# Editing a minibinder against a DUF523 domain-containing protein

The target is a DUF523 domain-containing protein from Actinomycetota.

Target sequence: MDAATGADDDRPSGPVPEGGAPFLMSACLAGTRCAYDGGAAKEEVAPAADARVRLVCPEVMGGLPTPRDRAEIVGGDGFDVLDGRARVLTQRGEDVTEEYLAGARRTLRIARATGAAGAVLQDYSPSCGCRQISDGTFRRNRVAGQGVTAALLLRNGFRVVAHHEYDASAPFPPDPATPRA

Starting binder: MEKIKIEKAYEYFKDMISYEDFKKNFENGSTLGLVMYEDDPIYIFDPKNGTLTIIKDGKEKVYKIE

The two are predicted to dock like this:
Amino acid sequence: MDAATGADDDRPSGPVPEGGAPFLMSACLAGTRCAYDGGAAKEEVAPAADARVRLVCPEVMGGLPTPRDRAEIVGGDGFDVLDGRARVLTQRGEDVTEEYLAGARRTLRIARATGAAGAVLQDYSPSCGCRQISDGTFRRNRVAGQGVTAALLLRNGFRVVAHHEYDASAPFPPDPATPRA
Amino acid sequence: MEKIKIEKAYEYFKDMISYEDFKKNFENGSTLGLVMYEDDPIYIFDPKNGTLTIIKDGKEKVYKIE
Repeated sequence: MDAATGADDDRPSGPVPEGGAPFLMSACLAGTRCAYDGGAAKEEVAPAADARVRLVCPEVMGGLPTPRDRAEIVGGDGFDVLDGRARVLTQRGEDVTEEYLAGARRTLRIARATGAAGAVLQDYSPSCGCRQISDGTFRRNRVAGQGVTAALLLRNGFRVVAHHEYDASAPFPPDPATPRA
Repeated sequence: MEKIKIEKAYEYFKDMISYEDFKKNFENGSTLGLVMYEDDPIYIFDPKNGTLTIIKDGKEKVYKIE
């Protein structure tokens, strides 16, 4: 009866990446002063000390200046913008839809290039809103919906978490719909 | 590893962050990396490791910031 094995699976392992896969985060959540008014977000996020955070600002990456006129999605949410049914307008009526689309596409490219586990986004914004956005009346009324960047990431299979949902111990818990492998 | 002066690395992020905040993050070794991308290349600032990574045509080059 010699069922005991003295050979453990002593497979050598390379360095374990610190903090796991990187994730994207809206830059203003970390105090970067790139919001439309030149400030940072009122509600900042403090990631775990070993997290591999990659800060992005889709509006700046789309070519918009800091500061800039405030904008809202008119005619729907970020999915409607992606499908050509809605636009992003400033409060002065300037159409900035193409800048928002460009920023979203660039953010998706970064997510793929960095192998991001997902994105932690500033909710309520026309780019990064992921649970709520403004309703397009320029009265700052919030309705359920996604911003343009959030919508594009979701459509392409990336996890998106609002800043107020962030949990440093498990930023992107397993999604029941996501395959295990 | 090739080196790059902090002022030159900052030029890629000037539309996103002030130099004062960029330098503070570098000096403190912040874990909050910064990414900029408008056209190739993609630029990644990693203040914890003190590096700038440039990704162009799917190829990475890493610079030590000084």

All structures here, and all verdicts on whether an edit strengthens, weakens or preserves binding, are computed rather than measured.

## 1. Position 44

The starting binder is the first template, the design that a mutant is built from and compared with. In its third strand, I44 rests against the target's R54. What happens with I to W at position 44?

The modelled interaction gets weaker, and the edit is dropped. W44 still lies against R54, so the larger ring finds no new partner, though the contacts do not show why it does worse.

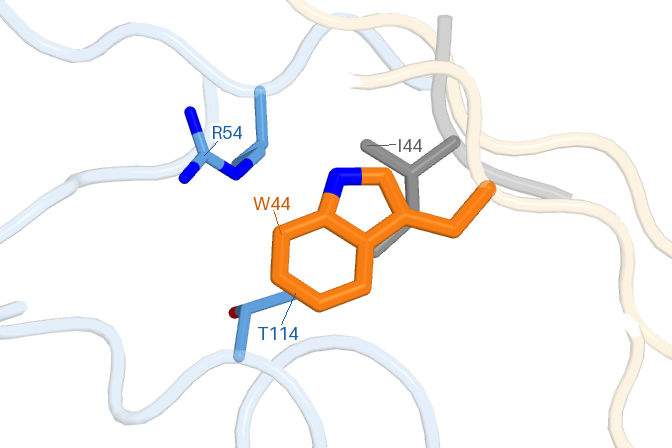
I to W at position 44 beside target R54 and T114, with the old side chain gray, the new one orange and target residues blue. In every panel, a dashed line is a polar contact in that particular model; only those that persist from model to model count as bonds in the text.

## 2. Positions 34, 38 and 44

The binder's L34, in the second strand, touches target L55, the backbone of loop residue E38 hydrogen-bonds to target R106, and I44 meets target R54. What comes of L to A at position 34, E to K at position 38 and I to L at position 44?

The modelled interaction gets much weaker, and the template stays. The mutant cannot be placed reliably on the target. Lost nonpolar surface at 34 or a positive charge near R106 could contribute, but the edits cannot be separated.

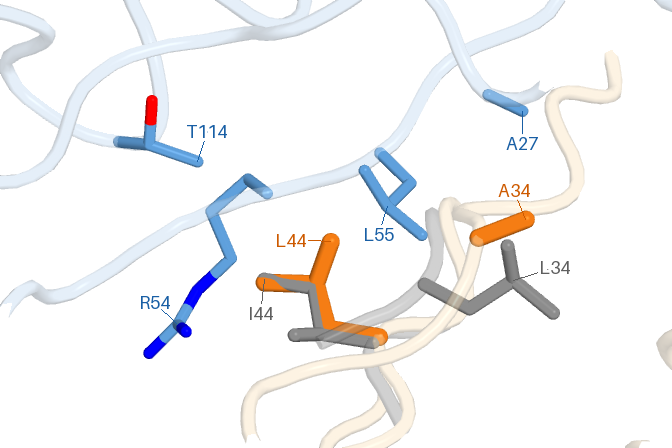
L to A at position 34 and I to L at position 44, overlaid on the template's pose near target A27, R54, L55 and T114.

## 3. Position 36

M36, in the binder's second strand, lies against V60 and M61 in a target helix. How does M to W at position 36 fare?

The modelled interaction becomes much stronger, and this mutant is the new template. W36 keeps both partners, and its broad ring probably covers this nonpolar patch more fully. The gain comes even though binder M16 loses contact with target C57, and binder I17 with target T32.

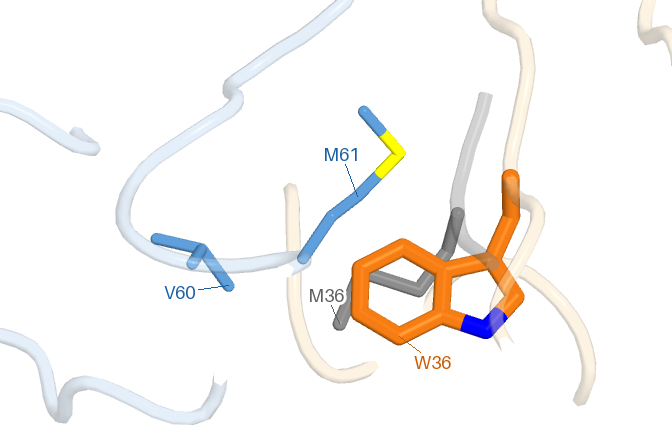
M to W at position 36, with target V60 and M61.

## 4. Positions 6, 33 and 36

I6, in the binder's first helix, has no lasting target contact. G33, in the second strand, forms backbone hydrogen bonds with target V53 and L55, and W36 covers target V60 and M61. What follows from I to L at position 6, G to I at position 33 and W to D at position 36?

The result is a far weaker modelled interaction with no dependable binding arrangement, so none of the edits is kept. A charged aspartate on a nonpolar patch is a likely cause, although the other edits may share the blame.

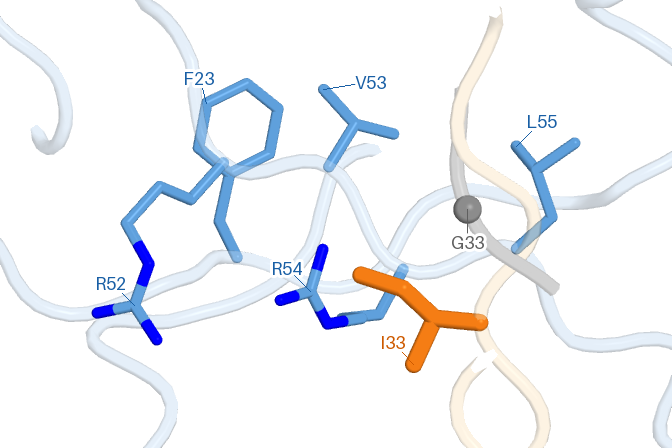
G to I at position 33, overlaid on the template's pose near target V53, R54 and L55.

## 5. Position 40

The binder's loop residue D40 forms a salt bridge with target R109 in the starting design, but has no stable contact in the present template. Does D to E at position 40 make a difference?

It does: the modelled interaction gets stronger, and E40 joins the template. The glutamate forms a salt bridge with R109. Its charge is the same as aspartate's, so the likely advantage is the reach of one extra methylene group.

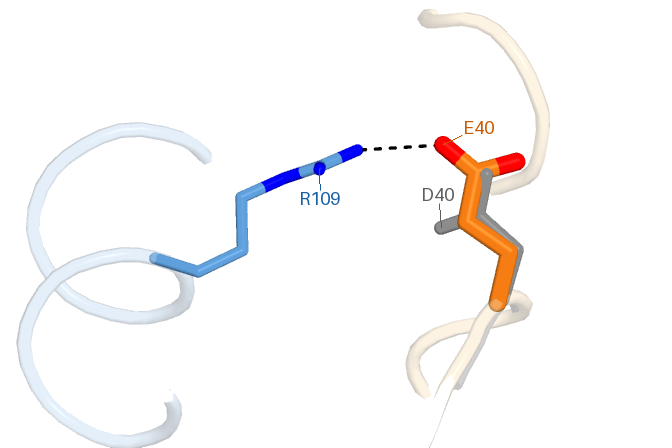
D to E at position 40, with target R109.

## 6. Position 37

In the same binder loop, Y37 leans on R106, R109 and I110 of a target helix. What does Y to P at position 37 do?

It makes the modelled interaction much weaker, and Y37 stays. No trustworthy placement emerges for the mutant. Proline removes an aromatic ring suited to lying against arginine and isoleucine side chains, and it also restricts the backbone; either effect could explain the loss.

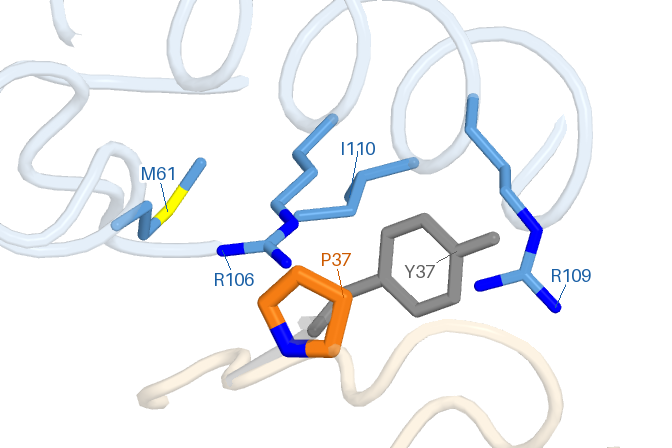
Y to P at position 37, with target M61, R106, R109 and I110.

## 7. Position 33

The binder's G33 pairs with V53 and L55 of a target strand through backbone alone. What is the effect of G to V at position 33?

The modelled interaction weakens sharply, so the template keeps glycine. The mutant's position on the target is too uncertain to read contacts from. Perhaps, in this template, a branched side chain disturbs the way the two strands meet.

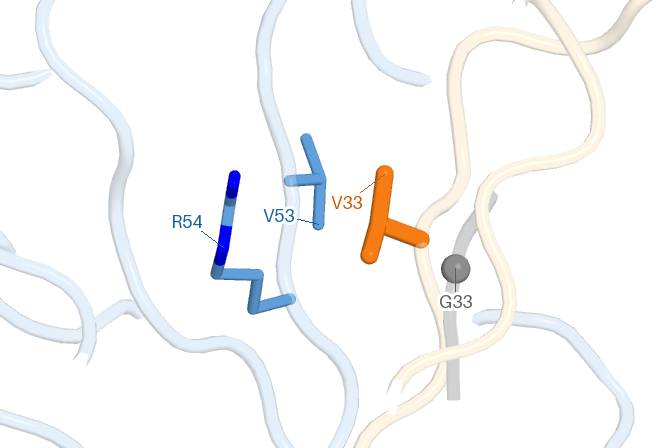
G to V at position 33, with target V53 and R54.

## 8. Position 42

I42, in the binder's third strand, touches target R109. Where does I to L at position 42 lead?

The modelled interaction stays about the same, and the template is unchanged. L42 touches target I110 instead, suggesting that either isomer can find comparable packing along this helix.

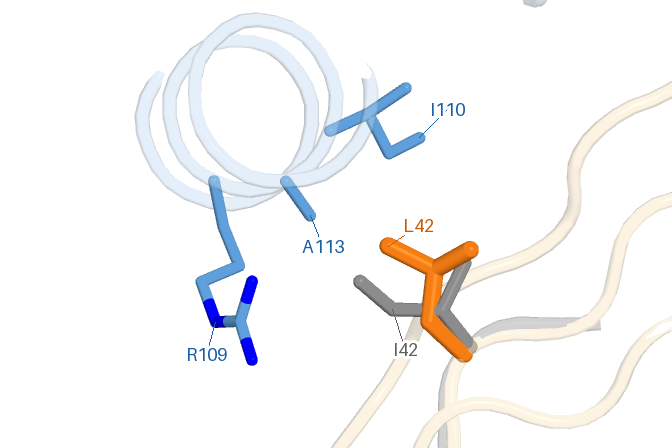
I to L at position 42, with target R109, I110 and A113.

## 9. Positions 15, 31 and 37

The binder's D15, in the first helix, only grazes target V60, and its loop residue T31 brushes target A49, A51 and V53. Y37 rests on target R106, R109 and I110. What results from D to R at position 15, T to S at position 31 and Y to P at position 37?

The modelled interaction is much weaker, and the mutant is set aside. R15 and S31 remain marginal contacts, while P37 meets target M61, R106 and I110. The binder's loop changes partners: D39 forms a salt bridge with R106 and the backbones of E38 and E40 bond to R109, but the E38 bond to R106 and the E40 salt bridge disappear. Since proline alone is damaging in mutant 6, it is the probable cause here.

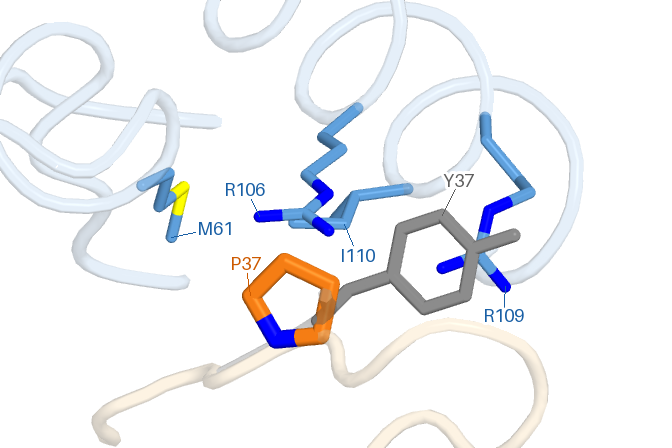
Y to P at position 37, shown against target M61, R106, R109 and I110.

## 10. Positions 34, 35 and 40

In the binder's second strand, L34 touches target L55, while V35 bonds to the backbone of L55 and sits against target R54 and I110. Binder E40 pairs with target R109. How do L to N at position 34, V to A at position 35 and E to D at position 40 play out?

Together they leave the modelled interaction far weaker, with no reliable complex, and the template stands. The first two edits strip nonpolar surface from the pairing strand, and the third reverses the edit of mutant 5. All three could plausibly contribute.

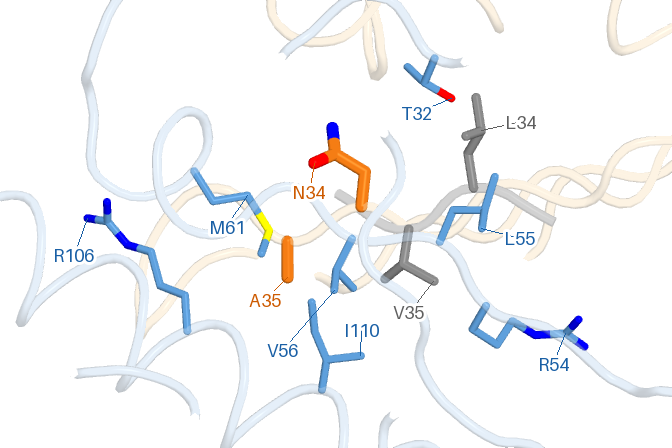
V to A at position 35 and L to N at position 34, overlaid on the template's pose near target R54, L55 and I110.

## 11. Position 16

From the binder's first helix, M16 reaches target L55 and V56. What does M to Y at position 16 bring?

It brings a much weaker modelled interaction, so M16 is retained. Y16 touches target A27, V56 and C57 and hydrogen-bonds to the backbone of L55, V56 and C57. These contacts look attractive and do not explain the loss. One possibility is that a rigid ring with a polar tip fits less comfortably than flexible methionine.

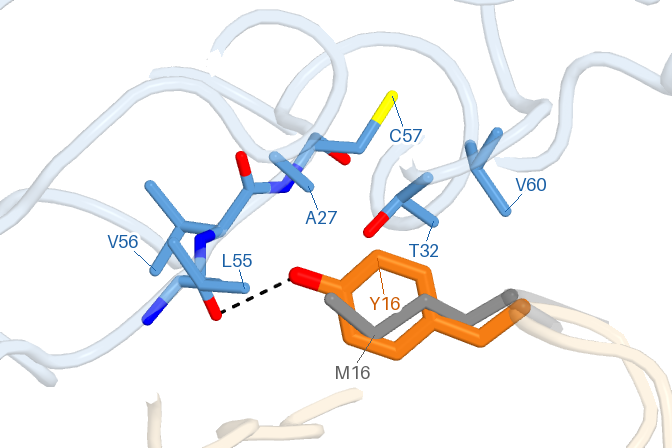
M to Y at position 16, with target A27, L55, V56 and C57.

## 12. Positions 15, 32 and 34

Binder D15 skims target V60, the loop residue L32 nestles against target P47, V53 and L55, and L34 also meets L55. What happens with D to R at position 15, L to M at position 32 and L to F at position 34?

The modelled interaction gets stronger, and all three edits enter the template. R15 still hardly reaches V60, M32 adds target A30 to the earlier partners, and F34 stays on L55. Fuller nonpolar packing around L55 is a reasonable explanation, but this mutant cannot credit any one edit.

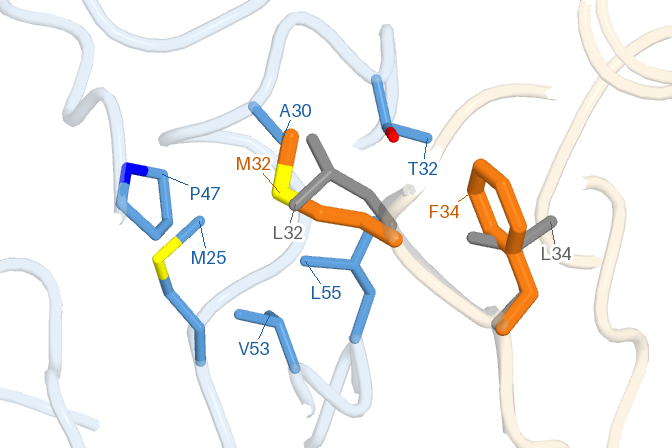
L to M at position 32 and L to F at position 34, with target A30, P47, V53 and L55.

## 13. Position 33

Now flanked by M32 and F34, the binder's G33 still bonds to the backbone of target V53 and L55. What does G to V at position 33 do in this template?

The modelled interaction is essentially unchanged, and glycine stays. V33 preserves the backbone bonds and touches target R54, while binder I44 loses its contact with R54. The same edit is very costly in mutant 7, so the edits of mutant 12 appear to make this position more tolerant, perhaps by steadying the strand.

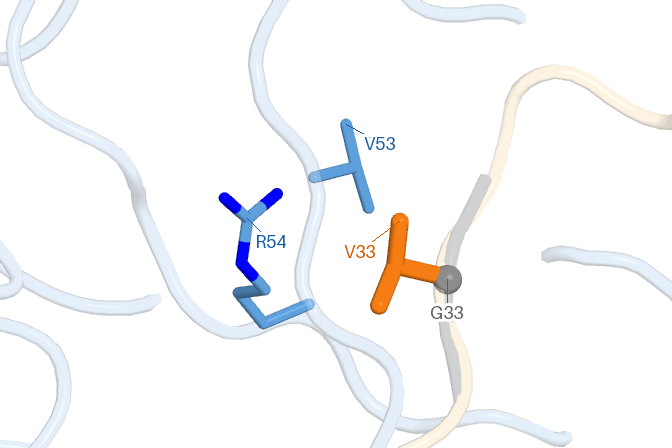
G to V at position 33, beside target V53 and R54.

## 14. Position 44

The template's I44 lies against target R54. How does I to V at position 44 turn out?

The modelled interaction holds about level, and the edit is not carried forward. V44 still reaches R54. Set beside the tryptophan of mutant 1, this suggests that a modest branched side chain is enough here.

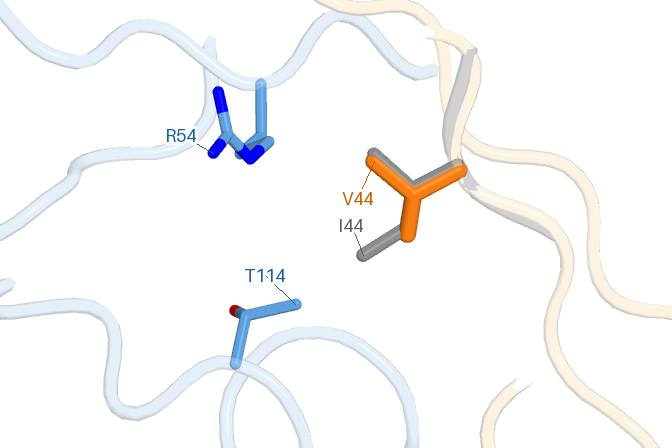
I to V at position 44, with target R54 and T114.

## 15. Positions 33, 38 and 40

Binder G33 pairs with target V53 and L55, the backbone of E38 bonds to target R106, and E40 forms its salt bridge with target R109. What comes of G to Q at position 33, E to R at position 38 and E to R at position 40?

There is little net change in the modelled interaction, and the template remains. Q33 keeps the backbone pairing and both touches and hydrogen-bonds to target R54, which loses contact with binder I44. R38 keeps its backbone bond, lies against target M61 and R106 and bonds to the backbone of M61, though its charge sits close to the like charge of R106. R40 has no lasting partner. The new contacts may offset the lost salt bridge.

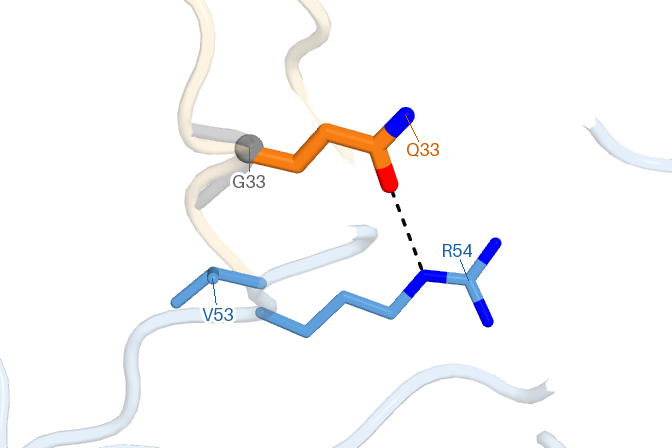
G to Q at position 33, with target V53 and R54.

## 16. Positions 21, 37 and 40

D21, in the binder's second helix, forms a salt bridge with target R33. Y37 covers target R106, R109 and I110, and E40 pairs with R109. What follows from D to R at position 21, Y to K at position 37 and E to R at position 40?

The modelled interaction gets far weaker, no convincing placement is found, and the edits are discarded. Each puts a positive charge where the binder meets target arginines, so repulsion is a likely factor, along with the lost ring and salt bridges. R40 also appears in mutant 15 without a net loss, so it may not be the main cause.

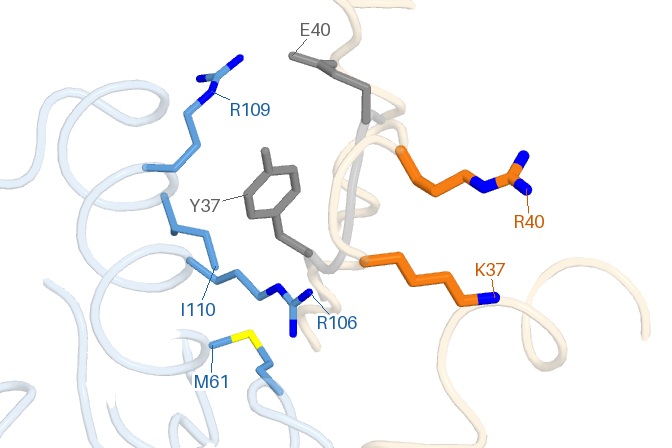
Y to K at position 37 and E to R at position 40, overlaid on the template's pose near target M61, R106, R109 and I110.

## 17. Position 32

The binder's M32 touches target A30, P47, V53 and L55. What is the effect of M to L at position 32, which restores the starting residue?

The modelled interaction is about as strong as before, and the template keeps M32. L32 loses A30 but holds the other partners. The A30 contact therefore seems dispensable, and the gain in mutant 12 more likely comes from F34 or R15, with F34 the better candidate given its closer contact.

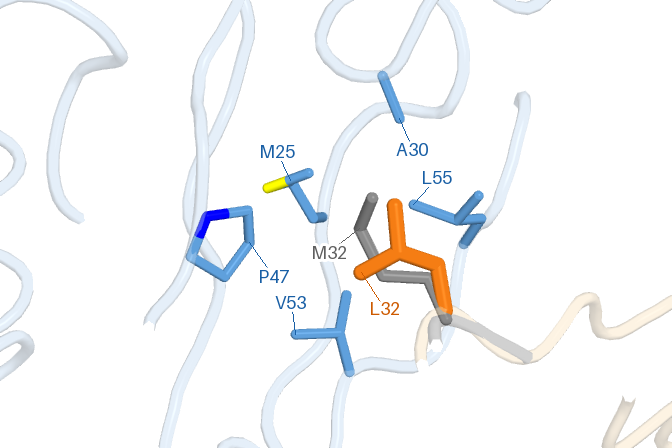
M to L at position 32, with target A30, P47, V53 and L55.

## What this target wants from a binder

The best design is mutant 12, whose modelled interaction is much stronger than the starting binder's and whose interface is predicted with confidence. It carries D to R at position 15, L to M at position 32, L to F at position 34, M to W at position 36 and D to E at position 40.

Final binder: MEKIKIEKAYEYFKRMISYEDFKKNFENGSTMGFVWYEDEPIYIFDPKNGTLTIIKDGKEKVYKIE

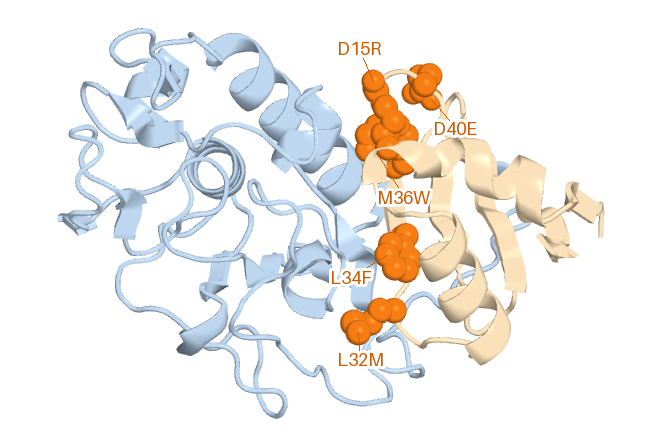
The final complex, with the target pale blue, the binder pale orange and the side chains that differ from the start as orange spheres.

The predictions favor a binder strand that pairs with target V53 and L55 through the backbone of positions 33 and 35, surrounded by nonpolar side chains: methionine at 16, methionine or leucine at 32, a large hydrophobic residue such as phenylalanine at 34, and valine at 35. Tryptophan at 36, over target V60 and M61, gives the largest predicted gain from a single edit.

Facing the target's arginines, they favor tyrosine at binder position 37 and glutamate over aspartate at 40. Binder D21 also pairs with target R33, though its worth is never tested alone. Medium-sized aliphatic residues suffice at 42 and 44.

The predictions disfavor proline at binder position 37, tyrosine at 16 and tryptophan at 44. Combinations that put small or polar residues at 34 to 36, or positive charges at 21, 37 and 40 together, also fare poorly. Glycine is the safest choice at 33, where the predicted tolerance for a side chain depends on the rest of the binder.